# Nanobody substitutions at the surface of a DJ-1/PfpI family protein

The target is a DJ-1/PfpI family protein from Betaproteobacteria, possibly a single domain of it, and the binder is a nanobody.

Target sequence: MKPLTWILAAVCLLTGAVCNADSKQKVRVAFVISDGFDLIDFAGPWEVFQDVMLGPANDDMDMPYELYTVSSSQSAVTSSGGARVVPQYTLDDAPRPDLIVIGAQSDNGAKLLAWLGSQHASRVTIMSVCTGARKLALAGLLDGKPATSHHEYLTEFQKKFPQVRWQASRRYVRSDETIYTAAGLTSGIDLALHLVATRFGAQVAQRTADYIEYRGDGWKEAD

Starting nanobody: QVQLVESGGGLVQAGDSLRLACAASGITSLILIVGWFRQAPGKEREYIARIDVNRGFTYYADSVKGRYTISRDNAKNTAYLQMNSLKPEDTANYYCAALALNLATRRAERTTYWGQGTQVTVSS

In silico complex, binder last:
């Protein structure tokens, strides 16, 4: 029993909530998808977070991440390669996330952009993969900040979003306190592992990488 | 919804073997992972073994690696923990846990279920 037990009991009494001393709140991760989504921008980070294993001193069966898909509607969405996914939630009914993952996809609509802005204002962390950074730039969330994207799009993005400090040759960039942007495709796996390392330590991230047989070490780069 | 029942615990002597079973019922959910934990009095709960049901990948804590083997019988929805070369320090309450996917809803929620535990006591 940690020496903080007294503080937890006091907080529970003040809030009137049902308290469980062993309860651990999961990290909620919303994966935004729409037609044309790049499969690995979605599935790469999803597999990483899904397979996080905490050490023997922790309760690994209480998986630390709760993952769900979000789209503009509940209709099936089709990846750029033809895979179909049925979203679990819409932007209107999704639980509030702790982390948003958004990769390359077709949706640039005002509702999505407003939702991203509202979540950022509420201190929700956002990670983009590939050209998912376009959505953040369109929402004004990257203005004056460092960012990256798929290497083939950086010249276009420098022209279209000149107030963003686009950086080449980075697996990912920490754009501000709560925004991270990854380069293309497998860079999203490195960013997801980096966020696992940031939250749970490098040993947990390394164990996760080993479990999924991911041999890359880009997740160890400074953000 | 998923119910887990451990069995096979008891009192044994050092060097003996035991086989624990974790039987699952409540079949509206797909079991993805089964894990075994143990907790000795006054100590933190220890994650000791895990099996990914469909992929077959296993994990063992260093404290039991080489002595314990986790396995599964898919037809019986039962996971087993074979414990060999038992030592007095293996004395603990042993719990199984299962990560299950709820197939009854389109949201396909993942939930961890816990058994009530079975006592293993190893005397010298």
């Amino acid at each position: 029993m940690k020496p903080l037990t007294w503080i937890l009991a006091a907080v529970c009494l003040l809030t009137g909530a049902v308290c469980n001393a062993d309860s651990k709140q999961k990290v909620r991760v919303a994966f935004v998808i729409s037609d044309g989504f790049d499969l690995i921008d979605f599935a790469g980070p999803w597999e990483v977070f899904q397979d996080v294993m905490l050490g023997p001193a922790n309760d690994d069966m209480d998986m630390p991440y709760e993952l769900y898909t979000v789209s503009s509607s509940q209709s099936a969405v089709t990846s750029s390669g033809g895979a179909r996914v049925v979203p679990q939630y819409t932007l209107d009914d999704a639980p509030r996330p702790d982390l948003i993952v958004i990769g390359a996809q077709s949706d640039n609509g005002a509702k999505l952009l407003a939702w991203l802005g509202s979540q950022h204002a509420s201190r929700v962390t956002i990670m983009s993969v590939c050209t998912g950074a376009r959505k953040l730039a369109l929402a004004g969330l990257l203005d004056g900040k460092p960012a990256t994207s798929h290497h083939e799009y950086l010249t276009e993005f420098q022209k279209k979003f000149p107030q963003v400090r686009w950086q080449a040759s980075r697996r990912y960039v920490r754009s501000d306190e709560t925004i991270y942007t990854a380069a293309g495709l497998t860079s999203g796996i490195d960013l997801a592992l980096h966020l696992v390392a940031t939250r749970f330590g490098a040993q947990v991230a390394q164990r996760t990488a080993d479990y999924i047989e991911y041999r890359g070490d880009g997740w160890k780069e400074a953000d | 919804q998923v119910q887990l029942v451990e069995s096979g615990g008891g009192l044994v002597q050092a060097g003996d073997s035991l086989r624990l079973a974790c039987a699952a019922s409540g079949i509206t959910s797909l079991i993805l992972i089964v894990g075994w934990f143990r907790q000795a009095p006054g100590k933190e709960r220890e994650y000791i073994a895990r099996i990914d049901v469909n992929r077959g990948f296993t994990y063992y804590a260093d404290s039991v690696k080489g002595r314990y083997t986790i396995s599964r019988d898919n037809a019986k929805n039962t996971a087993y923990l074979q414990m060999n070369s038992l030592k007095p320090e293996d004395t603990a309450n042993y719990y199984c846990a299962a990560l299950a996917l709820n197939l009854a809803t389109r949201r396909a929620e993942r939930t961890t279920y816990w058994g009530q535990g079975t006592q293993v006591t190893v005397s010298s």

The target site comprises an acidic, methionine-rich loop from M53 to M63, a second loop bearing Q88 and Y89, and helical residues including E47, D51 and Y211. Numbering is sequential along each chain, without an antibody scheme.

All structures and binding changes here are computed, not measured in the laboratory. Every substitution is in the binder, and each variant is compared with the baseline, the best design up to that point.

## R to M at position 55, T to W at position 112

Once both substitutions are in the sequence, predicted affinity is far lower. No reliable pose emerges. Neutral methionine cannot reproduce the salt bridges from R55 in CDR2 to target E47 and D51, and tryptophan may crowd target M61, against which T112 in CDR3 rests.

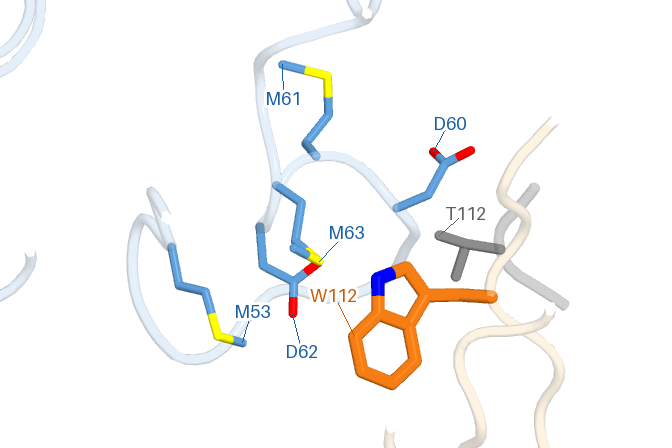
T to W at position 112 near target D60, M61 and D62, with the old side chain gray, the new one orange and target residues blue. These views use one predicted model apiece and draw its polar contacts as dashes; only those that persist from model to model count as bonds in the text.

## I to F at position 33, R to H at position 107

The predicted consequence for complex formation is negligible, and the baseline stands. Position 33 in CDR1 trades target M61 for M63. In CDR3, H107 retains contact with target Q88 and Y89 but loses the salt bridge to D93, which may therefore be dispensable.

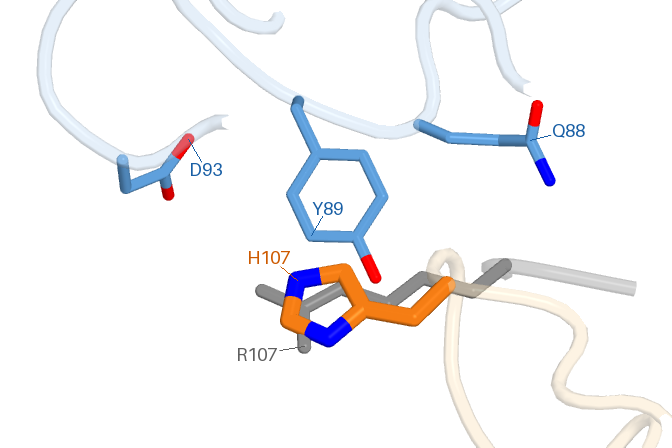
R to H at position 107, beside target Q88, Y89 and D93.

## R to N at position 50, D to Q at position 52

This variant is predicted to bind less tightly than the baseline. Its placement is uncertain. In CDR2, R50 lies against target M53 and D52 grazes target Y211; asparagine may lack the reach of arginine.

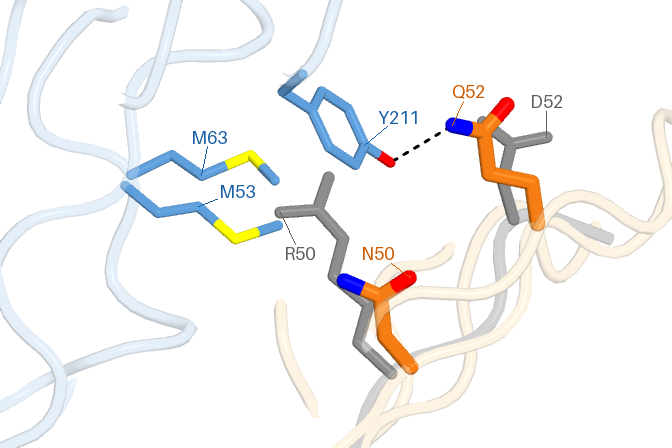
R to N at position 50 and D to Q at position 52, with target M53, M63 and Y211.

## G to L at position 35, T to R at position 112

There is reason to expect weaker binding from this pair. Both original residues border target M61, G35 only lightly. Larger side chains could take the room that methionine needs, although no dependable pose confirms this.

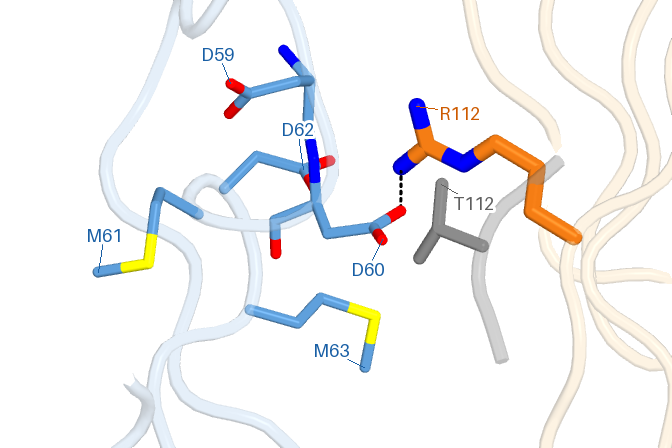
T to R at position 112, beside target D59 to M63.

## I to V at position 33, R to D at position 55, Y to F at position 59

Under this variant, the modelled interaction is strongly disfavoured. The pose is unresolved, but aspartate would bring negative charge toward target E47 and D51. The other substitutions trim side chains near target M61 and P56.

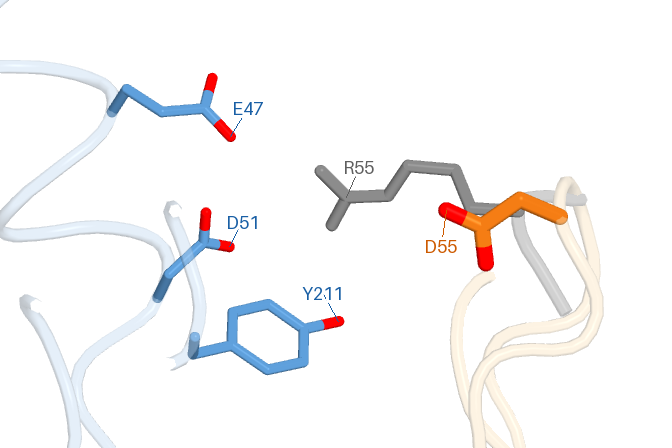
R to D at position 55, overlaid on the earlier pose near target E47 and D51.

## I to V at position 33, R to H at position 55

With these substitutions in place, predicted affinity is lower. No clear pose results. V33 shortens a contact with target M61, while histidine, shorter than arginine and mostly neutral, is probably a poor partner for target E47 and D51.

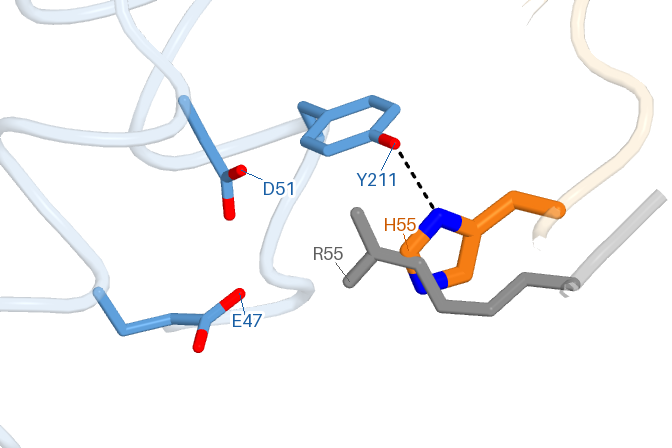
R to H at position 55, facing target E47 and D51.

## G to A at position 35, R to Y at position 55

The computed consequence for complex formation is a loss. A35 adds a methyl group near target M61, and Y55 removes the charge facing target E47 and D51. Without a credible pose, the lost salt bridges are only a plausible cause.

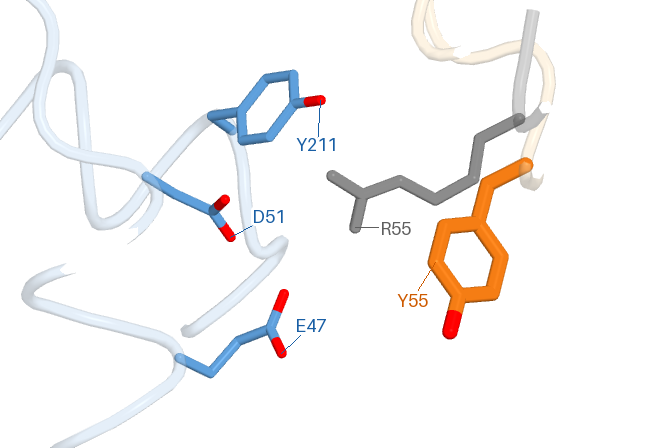
R to Y at position 55, facing target E47 and D51.

## I to A at position 33, F to V at position 57, A to P at position 108

This variant is predicted to bind more tightly and becomes the baseline. A33 now only brushes target M61, V57 in CDR2 gives up the contact with target Y211, and P108 in CDR3 stays at the edge of target Q88.

Elsewhere, binder R50 gains a hydrogen bond to the target M61 backbone, and framework F37 and Y47 meet target D60 and N58. Smaller side chains may let the loop settle better, but no single substitution can be credited.

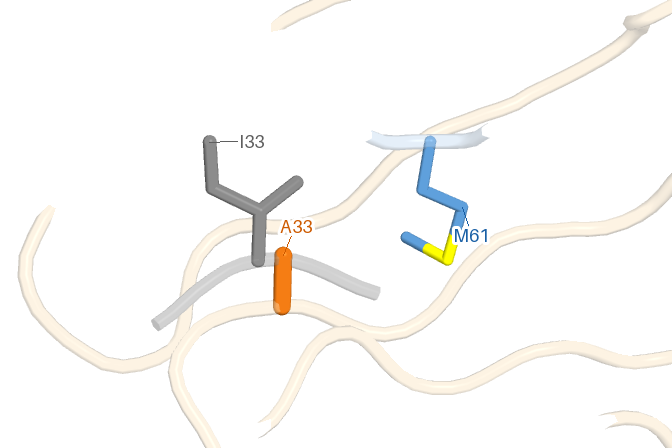
I to A at position 33, beside target M61.

## T to N at position 58, A to E at position 98, R to K at position 110

Much weaker binding is expected from this combination. No reliable pose is found. In the baseline, T58 touches target Y211, A98 skirts target M61, and R110 forms a salt bridge with target D62. Lysine conserves that charge, whereas E98 adds an acid near an already acidic loop.

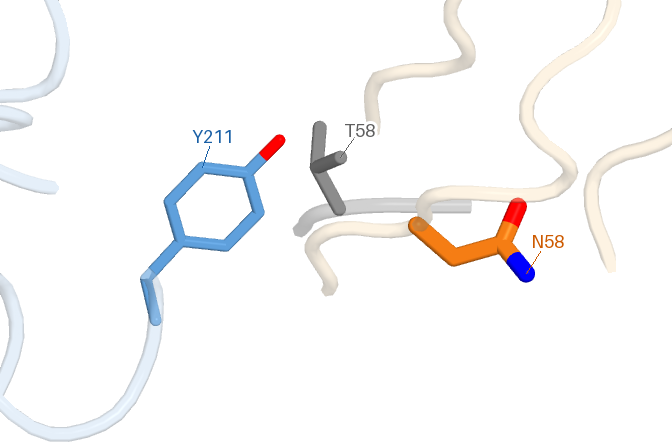
T to N at position 58, overlaid on the earlier pose near target Y211.

## A to M at position 33, V to I at position 34, R to A at position 107

Here the modelled interaction is disfavoured. M33 reaches target M53 and M63, I34 remains marginal to target M61, and A107 keeps target Y89 but loses bonds to Q88 and D93. Binder Y47 and R50 also lose hydrogen bonds to the target loop's backbone, which the new packing apparently fails to offset.

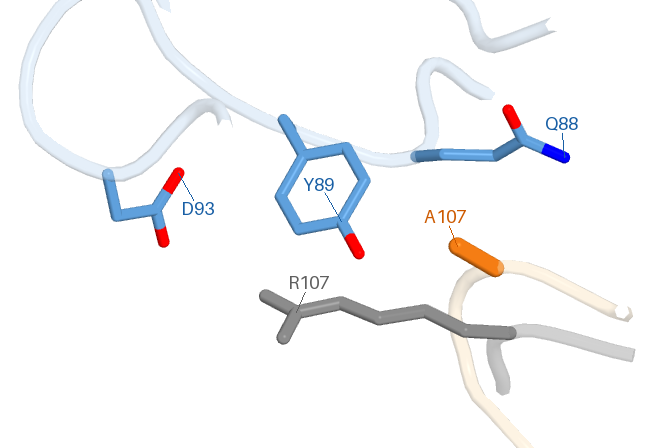
R to A at position 107, beside target Q88, Y89 and D93.

## L to R at position 99, T to N at position 112

Once these substitutions are made, predicted affinity is far lower. The pose becomes uncertain. Both original CDR3 residues lie against target M61, and T112 also hydrogen-bonds to target D60. More polar replacements probably cover the methionine poorly.

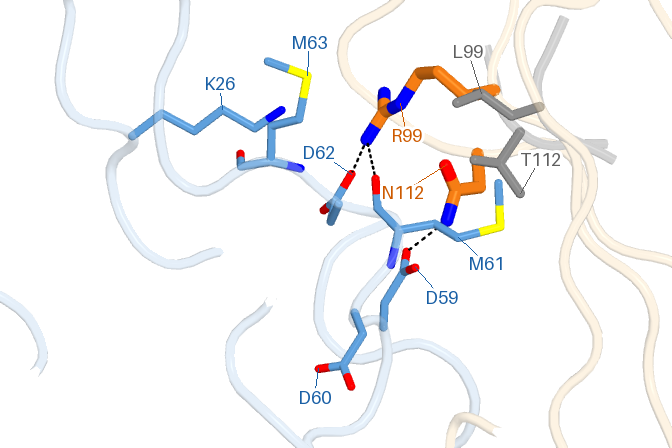
L to R at position 99 and T to N at position 112, beside target D59 to M63.

## R to I at position 107, T to I at position 111

The predicted consequence for complex formation is a gain, and this variant becomes the baseline. I107 gives up the bonds to target Q88 and D93 but still rests on Y89, whose ring suits a hydrophobic partner. Position 111 has no stable target contact before or after.

Binder D52 gains a hydrogen bond to target Y211, and V57 replaces T58 against that ring. Similar D52 and V57 contacts appear in the less favourable A107 variant, so they cannot alone explain the gain.

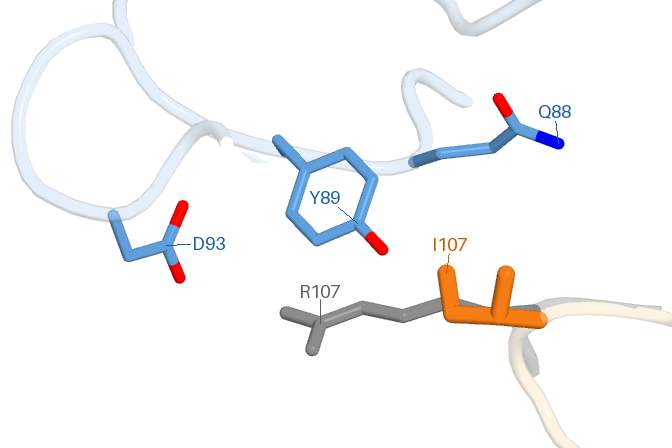
R to I at position 107, beside target Q88, Y89 and D93.

## A to V at position 33, Y to R at position 59, R to P at position 106

This variant is predicted to bind far less tightly. It has no dependable pose. Y59 in CDR2 now lies against target M53, G55 and R207, so arginine there risks charge repulsion. Proline cannot supply the hydrogen bond from R106 to the target Q88 backbone, and V33 adds bulk near target M61.

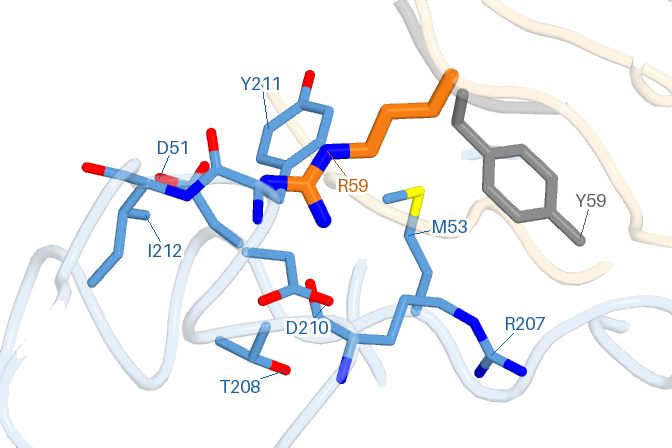
Y to R at position 59, overlaid on the earlier pose near target M53, R207 and Y211.

## A to L at position 33, Y to R at position 59, P to V at position 108

There is reason to expect much weaker binding from these substitutions. The binder shifts, and R59 merely grazes target Y211 instead of covering M53, G55 and R207. L33 and V108 make only faint contacts. The lost tyrosine packing may outweigh a new salt bridge from binder R50 to target D60.

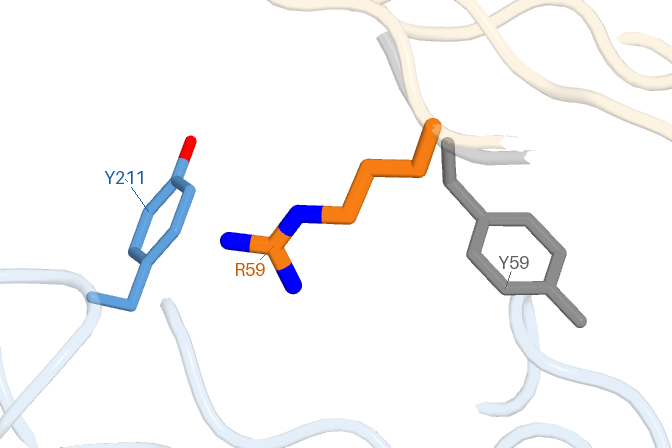
Y to R at position 59 near target Y211, with the old binder overlaid on the new pose.

## R to E at position 50, Y to K at position 59, I to N at position 107

Under this variant, the computed interaction is strongly disfavoured. Although the pose is unresolved, E50 would forfeit arginine's bond to the target M61 backbone, K59 would bring positive charge toward target R207, and N107 would offer target Y89 less hydrophobic surface.

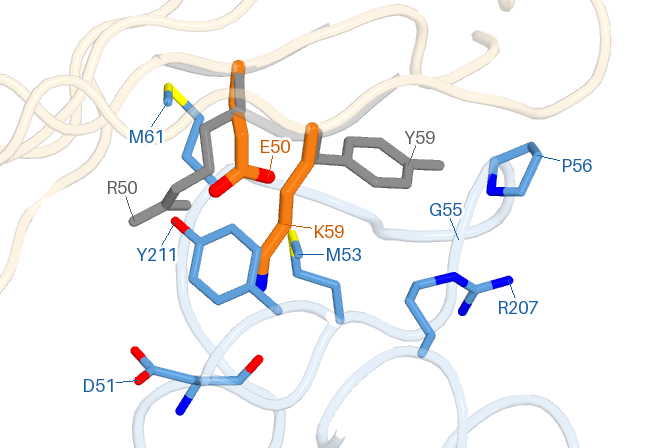
Y to K at position 59 and R to E at position 50, overlaid on the earlier pose near target M53, M61 and R207.

## R to S at position 55, L to K at position 99, I to T at position 107

With all three in the sequence, predicted affinity is far lower. No clear pose emerges. Serine cannot form salt bridges with target E47 and D51, and the other substitutions make the partners of target M61 and Y89 more polar.

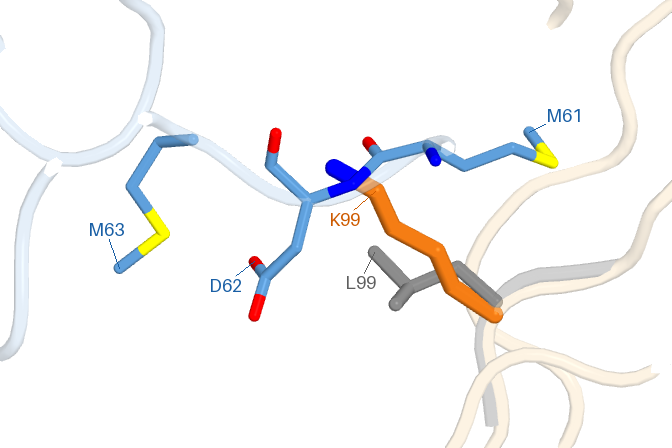
L to K at position 99, overlaid on the earlier pose near target M61, D62 and M63.

## A to T at position 33, D to G at position 52

The modelled consequence for complex formation is a large loss. T33 sits more closely against target M61, but G52 loses the hydrogen bond to target Y211. Binder V57 and Y59 also release target Y211 and R207, suggesting a loosened hold on that helix.

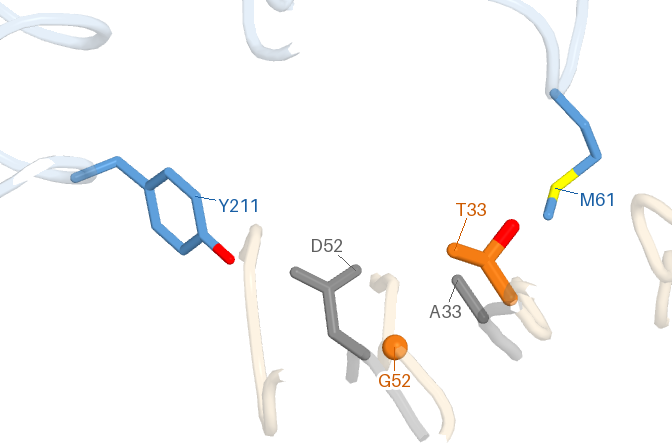
A to T at position 33 and D to G at position 52, with target M61 and Y211.

## The final design and what the target favours

The best design carries A33, V57, I107, P108 and I111. It is predicted to bind far better than the starting nanobody, with moderate confidence in its interface.

Final sequence: QVQLVESGGGLVQAGDSLRLACAASGITSLILAVGWFRQAPGKEREYIARIDVNRGVTYYADSVKGRYTISRDNAKNTAYLQMNSLKPEDTANYYCAALALNLATRIPERITYWGQGTQVTVSS

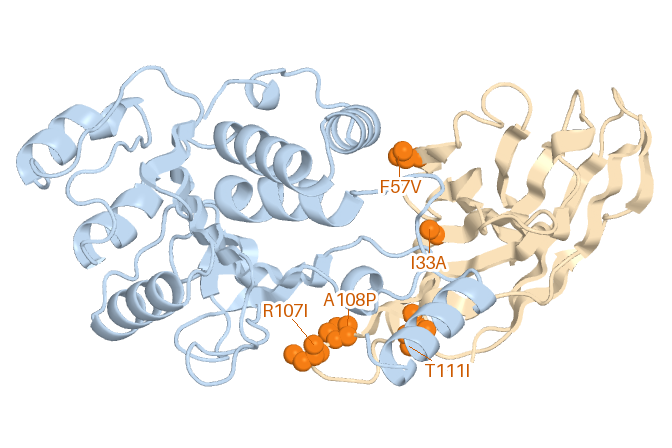
The final complex, with the target pale blue, the binder pale orange and side chains that differ from the start as orange spheres.

Because every variant combines substitutions, preferences at single positions remain inferences. The predictions favour enclosing target M61 with binder F37, A97, L99 and T112, while positions 33 and 35 stay small. Binder R45, Y47 and R50 hydrogen-bond to that loop's backbone, and R110 pairs with target D62.

On the helices, the predictions favour binder R55 for target E47 and D51, D52 and V57 for target Y211, and aromatic Y59 against target R207. At the second loop, they favour R106 for the target Q88 backbone and hydrophobic I107 for target Y89. They argue against removing the charge at position 55, adding positive charge at 59 or 99, and enlarging position 112.